# Mutating a minibinder against a Pasteurellaceae MazG-like protein

The target was a MazG-like family protein from Pasteurellaceae, possibly a single domain of it.

Target sequence: MKELIKNIENWAEERNLIQGSAPQKQFIKLMEEFGELCAGISKNKNDMIIDSIGDCVVVFVILCKQTECSTHILKMAFDQAHYSVTKDNCDRICIRIAYALRGLSEIFMNSKFRDYDKKVFYSSIFEATYLLGLLSKDIDVCIEFCVKKAWNEIKDRKGKMINGVFVKEADL

The site lay mainly on two helical stretches of the target. One ran from H72 through M76 to Y83. The other ran from D115 to Y130, placing the charged K118 and K119 beside the aromatic Y122 and F126. The binder was a helical miniprotein of 79 residues that faced them chiefly with helices 2 and 3.

Starting binder sequence: SKEEKVRKKLKKLIKKMMEAVKNGESYSKVMDEIDKILEEEADLELQLKLGKKIFEFLRSGDDVDEEIEVLKEMLEIVS

In silico complex, binder last:
């Protein structure tokens, strides 16, 4: 997991996603991926759920780098979910994820990123990641597999940053 | 032992964090140091026990009394 996160960080830096973009743009991408997660649950499609979980975590890694926050919070959340005996249904998990992500929308409206905003960021990311971990267990998949699958899909993707959005080479 | 040295480092940092909270001062740098030691030097059992309390601390908002209570529980874990 630590190596996967490092690879994603380096990939994002090489494509100028950290300094050449903003958390607000990544938040929009996060909402897209969360919507696809909800669609996967609604349609009972595990492949969509797996892909969406991985894509959400990729966005969380990018957000951590953009806000100068540690990505170790993600590993801590993965471990808490892995060793948890807690069970909940998928619909309730999604509702709880939406509530956790509300914290991000609050802090990304602020003009400055204060210590309290960093605390809200970590709380939101930890809760959302923990819940994604529970969801992956519910469909008998470890969250590391979801992240590895997402990494394998993006690792050779080429392109450049245009107006704060990464445009893959095929669309240039 | 290695475990005793890690616990001693964490104990000092948690106390430093507690004083910062009591005084209304920034603790972000101290939290980063704690996180680094957990990632690089702590065993899985300690990571899980402290990780749960770190999450409780993060969820406490700006309630200083709750923050201090959780930090005291973290001290118990490493003592």
């Amino acid at each position: 997991m630590k190596e996967l996160i490092k690879n994603i960080e380096n990939w994002a830096e090489e494509r100028n996603l950290i300094q050449g973009s903003a958390p607000q743009k990544q938040f929009i991408k996060l909402m897209e991926e969360f919507g696809e997660l909800c669609a996967g649950i609604s349609k009972n499609k595990n492949d969509m759920i797996i892909d969406s979980i991985g894509d959400c975590v990729v966005v969380f890694v990018i957000l951590c780098k953009q806000t100068e926050c540690s990505t170790h919070i993600l590993k801590m959340a993965f471990d808490q979910a892995h060793y948890s005996v807690t069970k909940d249904n998928c619909d309730r998990i999604c509702i709880r994820i939406a509530y956790a992500l509300r914290g991000l929308s609050e802090i990304f409206m602020n003009s400055k990123f204060r210590d309290y905003d960093k605390k809200v960021f970590y709380s939101s990311i930890f809760e959302a990641t923990y819940l994604l971990g529970l969801l992956s267990k519910d469909i008998d998949v470890c969250i590391e597999f979801c992240v590895k699958k997402a990494w394998n899909e993006i690792k050779d993707r080429k392109g450049k940053m245009i107006n704060g959005v990464f445009v893959k080479e095929a669309d240039l | 032992s290695k475990e005793e040295k890690v616990r001693k480092k964490l104990k000092k940092l948690i106390k430093k964090m507690m004083e910062a909270v009591k005084n209304g001062e920034s603790y972000s740098k101290v939290m980063d140091e704690i996180d680094k030691i957990l990632e690089e030097e702590a065993d899985l059992e300690l990571q899980l026990k402290l990780g749960k309390k770190i999450f409780e601390f993060l969820r406490s908002g700006d309630d200083v009394d709750e923050e201090i209570e959780v930090l005291k529980e973290m001290l118990e874990i490493v003592s």

All structures and binding effects described here were computed, not measured. Each step mutated the working design, meaning the best binder so far, and was compared with it.

## Step 1: L48Y+L58H

L48Y+L58H was predicted to bind far more weakly than the working design. On binder helix 3, L48 had rested against target D79 and Y83, and L58 against target K119, Y122 and S123. The variant could not be placed reliably on the target. Larger or more polar rings may have fitted these leucine sites poorly, though neither mutation was tested alone. Both were dropped.

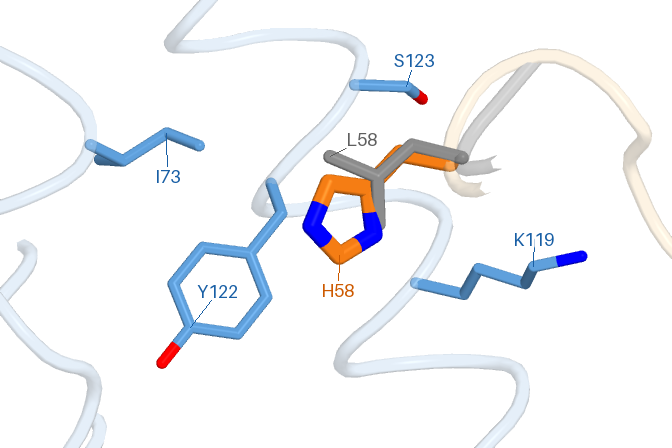
L58H near target I73, K119, Y122 and S123, with the old side chain gray, the new one orange and target residues blue. Dashes in these pictures mark polar contacts in a single prediction; the discussion ignores those that don't recur across predictions.

## Step 2: Y27L+E67K

For Y27L+E67K, the modelled interface was far worse, and the pair was discarded. The binder's loop residue Y27 had only grazed target D115 and K119, while E67 on helix 4 had formed a salt bridge with that lysine. No dependable binding arrangement emerged. Repulsion between the new lysine and target K119 was a plausible cause, but losing the tyrosine may also have mattered.

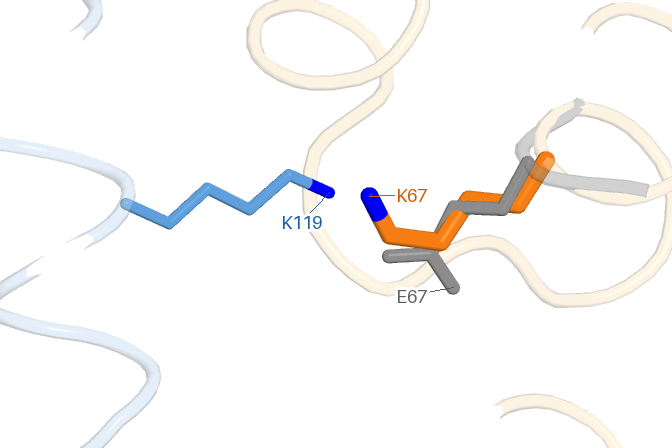
E67K beside target K119, with the variant laid onto the earlier design's pose.

## Step 3: F55Y+F57M

The computed call on F55Y+F57M was worse. On binder helix 3, Y55 kept the phenylalanine's contact with target F126 and E127 and added a hydrogen bond to E127. M57, however, hardly reached target K119, which F57 had held through packing and a backbone hydrogen bond. Binder S28 and D32 also let go of target K118, with S28 turning to target D115. The losses at the lysines probably outweighed the new bonds, and neither mutation was kept.

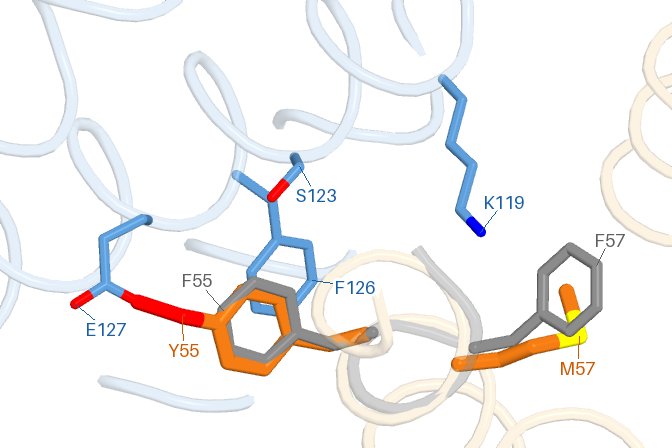
F55Y+F57M with target K119, S123, F126 and E127.

## Step 4: S28K+E39H

Predicted binding after S28K+E39H was far worse than that of the working design. On binder helix 2, S28 had hydrogen-bonded to target K118, while E39 had paired with target K2 and leaned on target H72. The variant found no convincing placement and was rejected. Adding a positive charge and removing a negative one near target lysines may both have hurt.

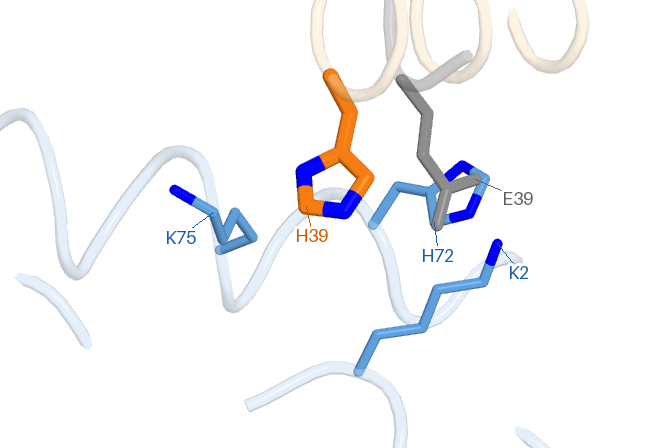
E39H with target K2, H72 and K75.

## Step 5: L38K

L38K gave a large loss of predicted affinity and was set aside. L38, on binder helix 2, had merely brushed target H72, yet the variant yielded no trustworthy complex. So faint a contact did not explain the loss. Lysine may have disturbed the binder's own packing or brought charge into a poorly hydrated spot.

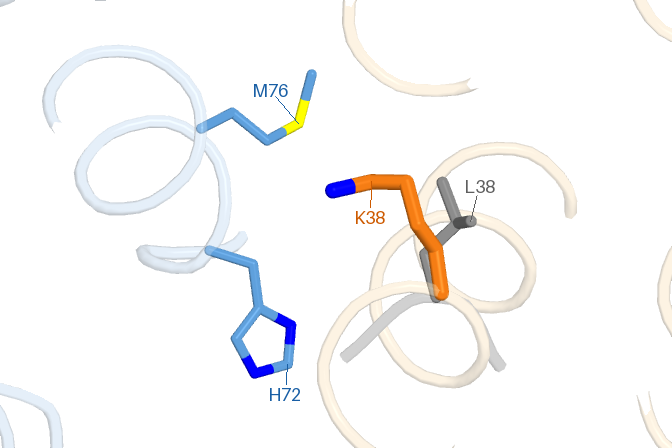
L38K near target H72 and M76.

## Step 6: V70I

In silico, the affinity of V70I was on par with the working design. Neither side chain at this position on binder helix 4 made lasting contact with the target. A salt bridge appeared between binder R59 and target E127 without evident benefit, and valine stayed.

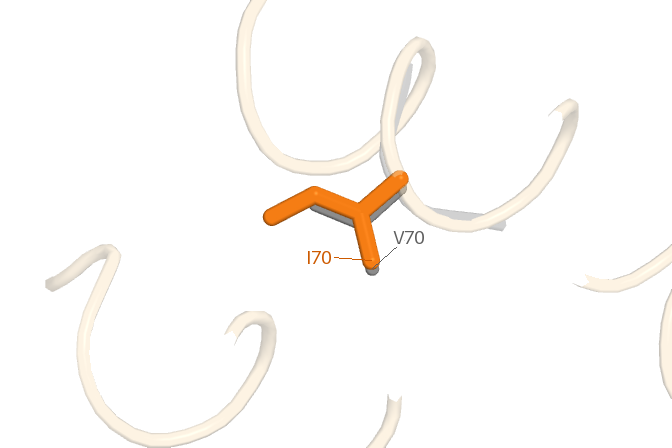
V70I, with no target residue close enough to be drawn.

## Step 7: L38I+L44P

L38I+L44P was predicted to be roughly equivalent to the working design. Binder I38 settled against target H72, while proline on helix 3 gave up the contact of L44 with target Y83. Among other shifts, binder M31 reached target Y122 and binder F55 reached target Y130. Gains and losses may have cancelled, and the pair was not adopted. Together with step 5, this suggested that position 38 suited a hydrophobic side chain.

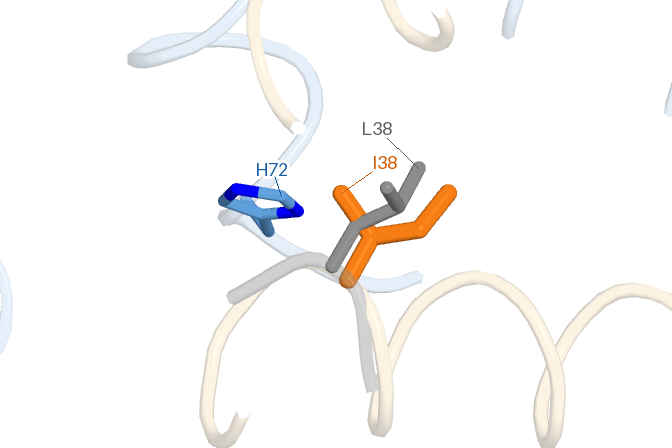
L38I beside target H72.

## Step 8: D62N

For D62N, the modelled interface bound about as well as before. Asparagine in this binder loop lay against target Y116, which aspartate had only skimmed. The closer contact apparently added little, so D62 remained.

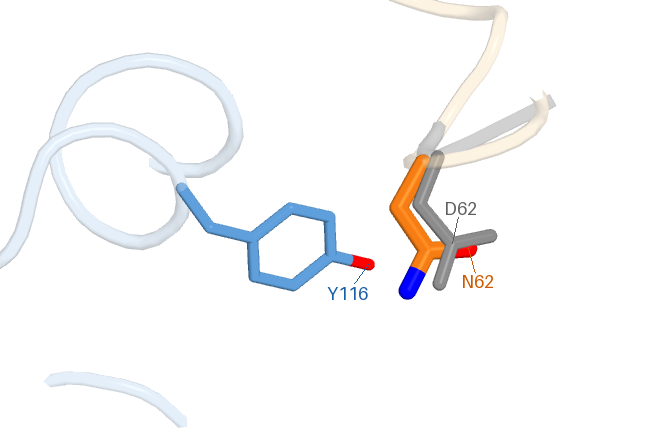
D62N beside target Y116.

## Step 9: F55L+L58R

The computed verdict on F55L+L58R was far worse. Binder F55 and L58 had covered the target surface around Y122 and F126, and no reliable binding mode survived their replacement. Leucine offered less surface than phenylalanine, while arginine put a long, charged chain at a largely nonpolar patch. The pair was dropped. As in step 1, a polar residue at 58 was a suspect, but its effect was not isolated.

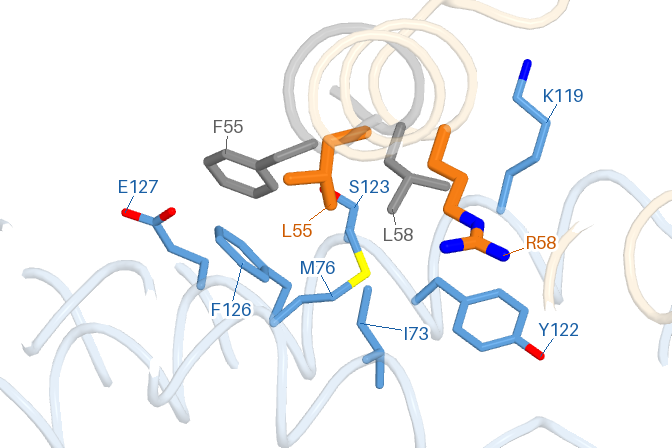
F55L+L58R with target I73, M76, K119, Y122, S123, F126 and E127.

## Step 10: M17L

Expected binding after M17L was level with that of the working design. Neither residue at this position on binder helix 1 steadily touched the target, and the conservative swap was not carried forward.

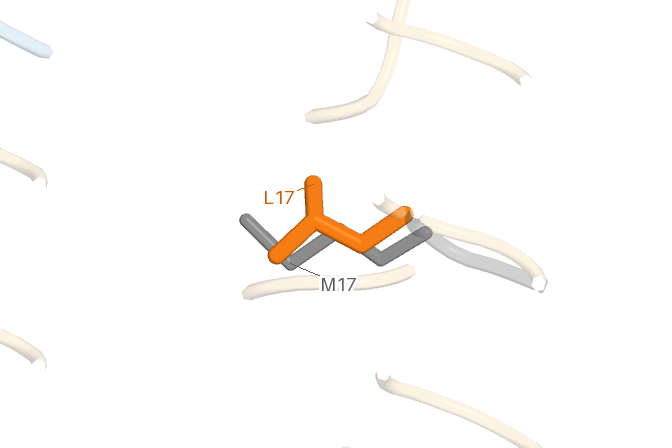
M17L, with no target residue near enough to be shown.

## Step 11: S26A

S26A gave a gain in predicted affinity. In the loop before binder helix 2, serine's hydrogen bond to target D115 gave way to simple packing by alanine. D115 instead gained backbone hydrogen bonds with binder Y27 and S28, and the S28 side chain switched to it from target K118. Binder L58 lost contact with target K119. Removing the hydroxyl seemed to let the start of the helix cradle the aspartate, a favorable setting for a carboxylate. S26A entered the working design.

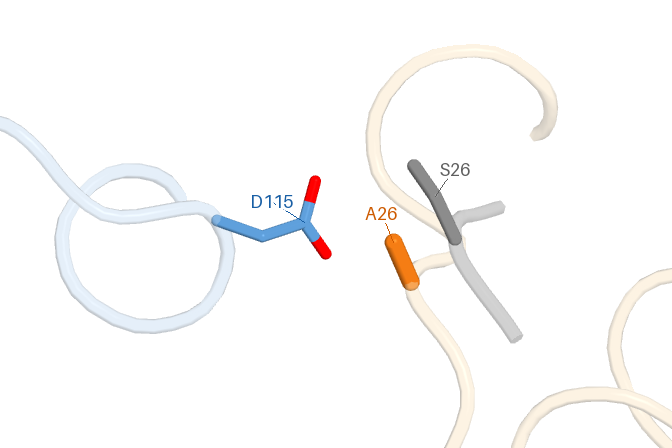
S26A beside target D115.

## Step 12: Q47E

In silico, Q47E improved affinity over the working design. Glutamine on binder helix 3 had scarcely reached target K75 and D79. Glutamate formed a salt bridge with target K75, hydrogen-bonded to target H72 and lay against target M76. These gains evidently outweighed the nearby negative charge of target D79, and Q47E was kept alongside S26A.

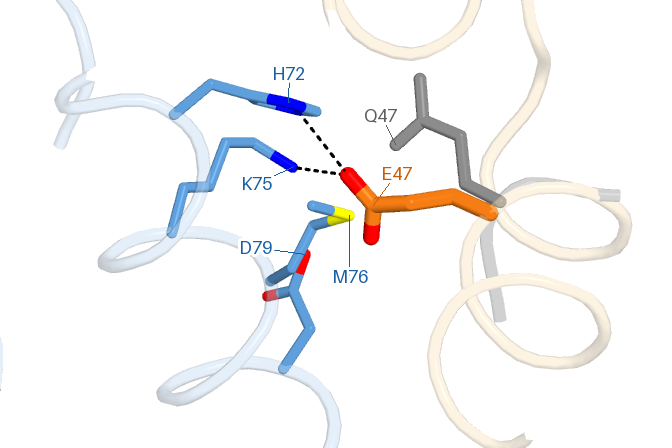
Q47E with target H72, K75, M76 and D79.

## Step 13: E47R+E67Q

E47R+E67Q was predicted to bind more weakly than the working design. Binder R47 paired with target D79 but surrendered the contacts with target H72, K75 and M76. The neutral Q67 lost the salt bridge to target K119. Binder D32 and D35 also rearranged, losing their respective bonds to target K118 and to target S70 and H72 while picking up other contacts. Either mutation could have caused the decline, and both glutamates stayed.

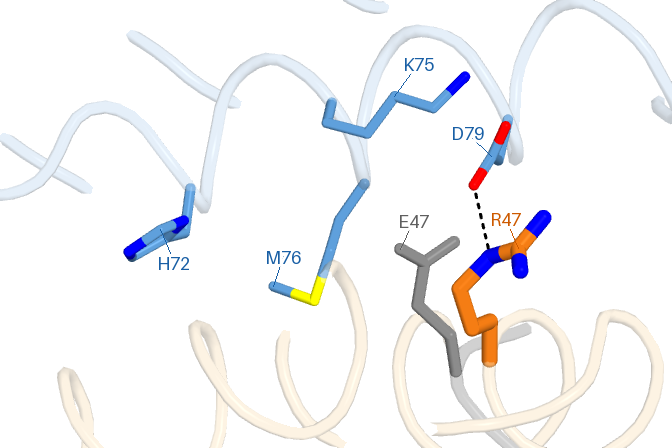
E47R with target H72, K75, M76 and D79.

## Step 14: R59K

For R59K, the modelled interface bound much as before. R59, on binder helix 3, by then formed a salt bridge with target E127, whereas lysine only grazed target S123. Binder E47 also lost its hydrogen bond to target H72. Neither interaction appeared decisive, and arginine was retained.

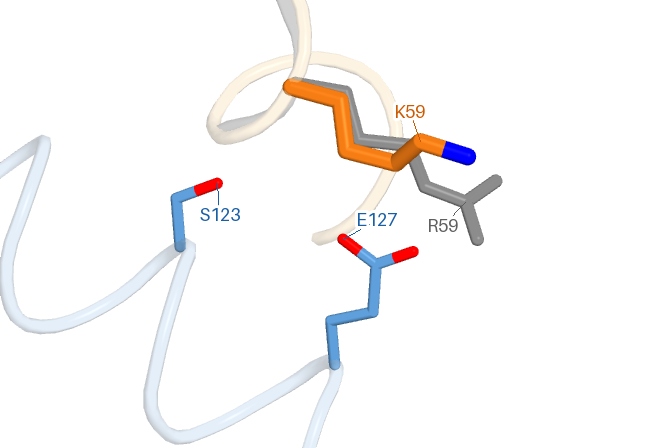
R59K near target S123 and E127.

## Step 15: D32E

The computed call on D32E was no clear difference. The longer acid on binder helix 2 preserved the salt bridge with target K118 and added packing and a hydrogen bond with target Y122. Charge may have counted for more than reach here, and D32 stayed.

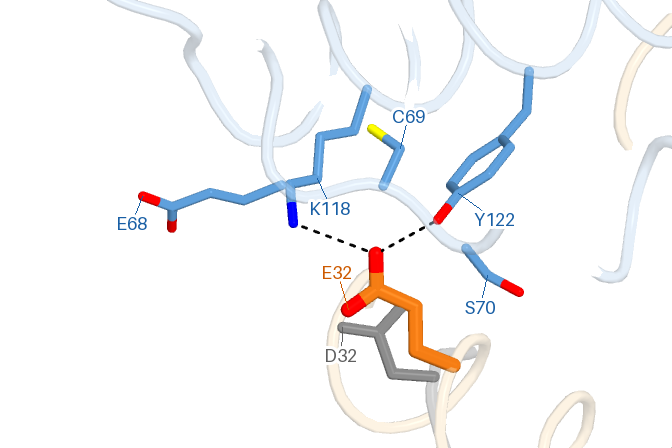
D32E with target E68, C69, S70, K118 and Y122.

## Step 16: S28M+F57W

Predicted binding after S28M+F57W was better than that of the working design. Binder M28 lost serine's side-chain hydrogen bond to target D115 but kept the backbone one, and it nestled among target D115, K118, K119 and Y122. Binder W57 held target K119 as phenylalanine had. Binder Y27 also closed onto that lysine, while target Y122 gained a hydrogen bond with binder D32 and lost contact with binder M31.

Flexible, nonpolar methionine plausibly suited a hollow lined by lysine stems and a tyrosine ring, although its share could not be separated from tryptophan's. Both mutations were kept.

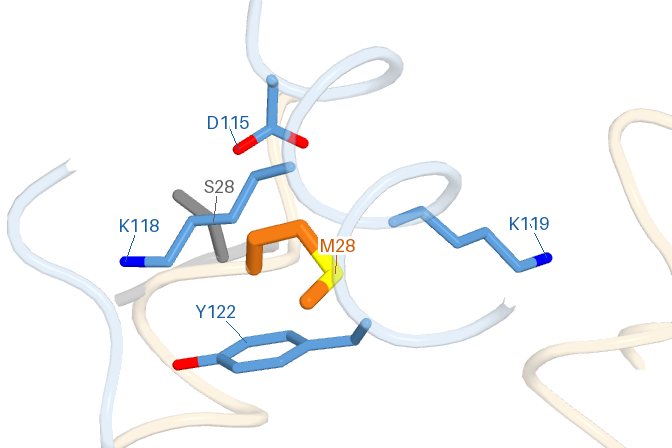
S28M with target D115, K118, K119 and Y122.

## S26A+S28M+Q47E+F57W

The best design overall carried these four mutations. It was predicted to bind far better than the starting design, with a confidently modelled interface.

Final binder sequence: SKEEKVRKKLKKLIKKMMEAVKNGEAYMKVMDEIDKILEEEADLELELKLGKKIFEWLRSGDDVDEEIEVLKEMLEIVS

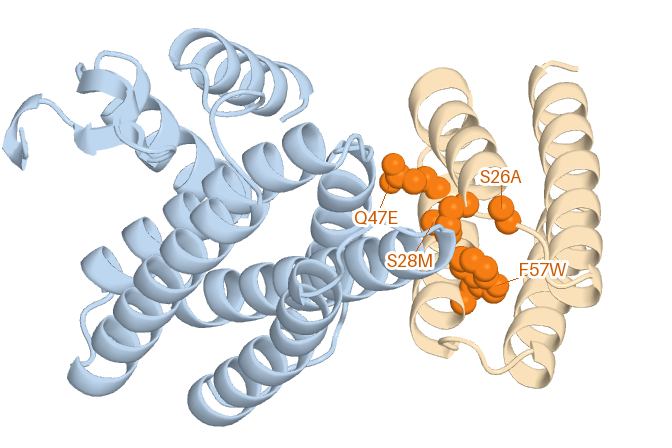
The whole final complex, with the target pale blue, the binder pale orange and side chains that differ from the start as orange spheres.

## What the target wanted from a binder

The predictions favored a nonpolar face on binder helix 3: F55 and L58 over the target's Y122 and F126 patch, L48 against target Y83, and an aromatic residue at 57 alongside target K119. Near target D115, they favored alanine at binder position 26, backbone hydrogen bonds from 27 and 28, and methionine at 28. Acidic binder residues met the target's lysines, with E47 at K75, D32 at K118 and E67 at K119.

The predictions argued against lysine at binder position 38. Less certainly, because the mutations came in pairs, they also argued against polar residues at 58, positive charge at 28, 47 or 67, and removing the acid at 39. Extra contacts at binder positions 32 and 62, and conservative swaps away from the interface, brought no predicted gain.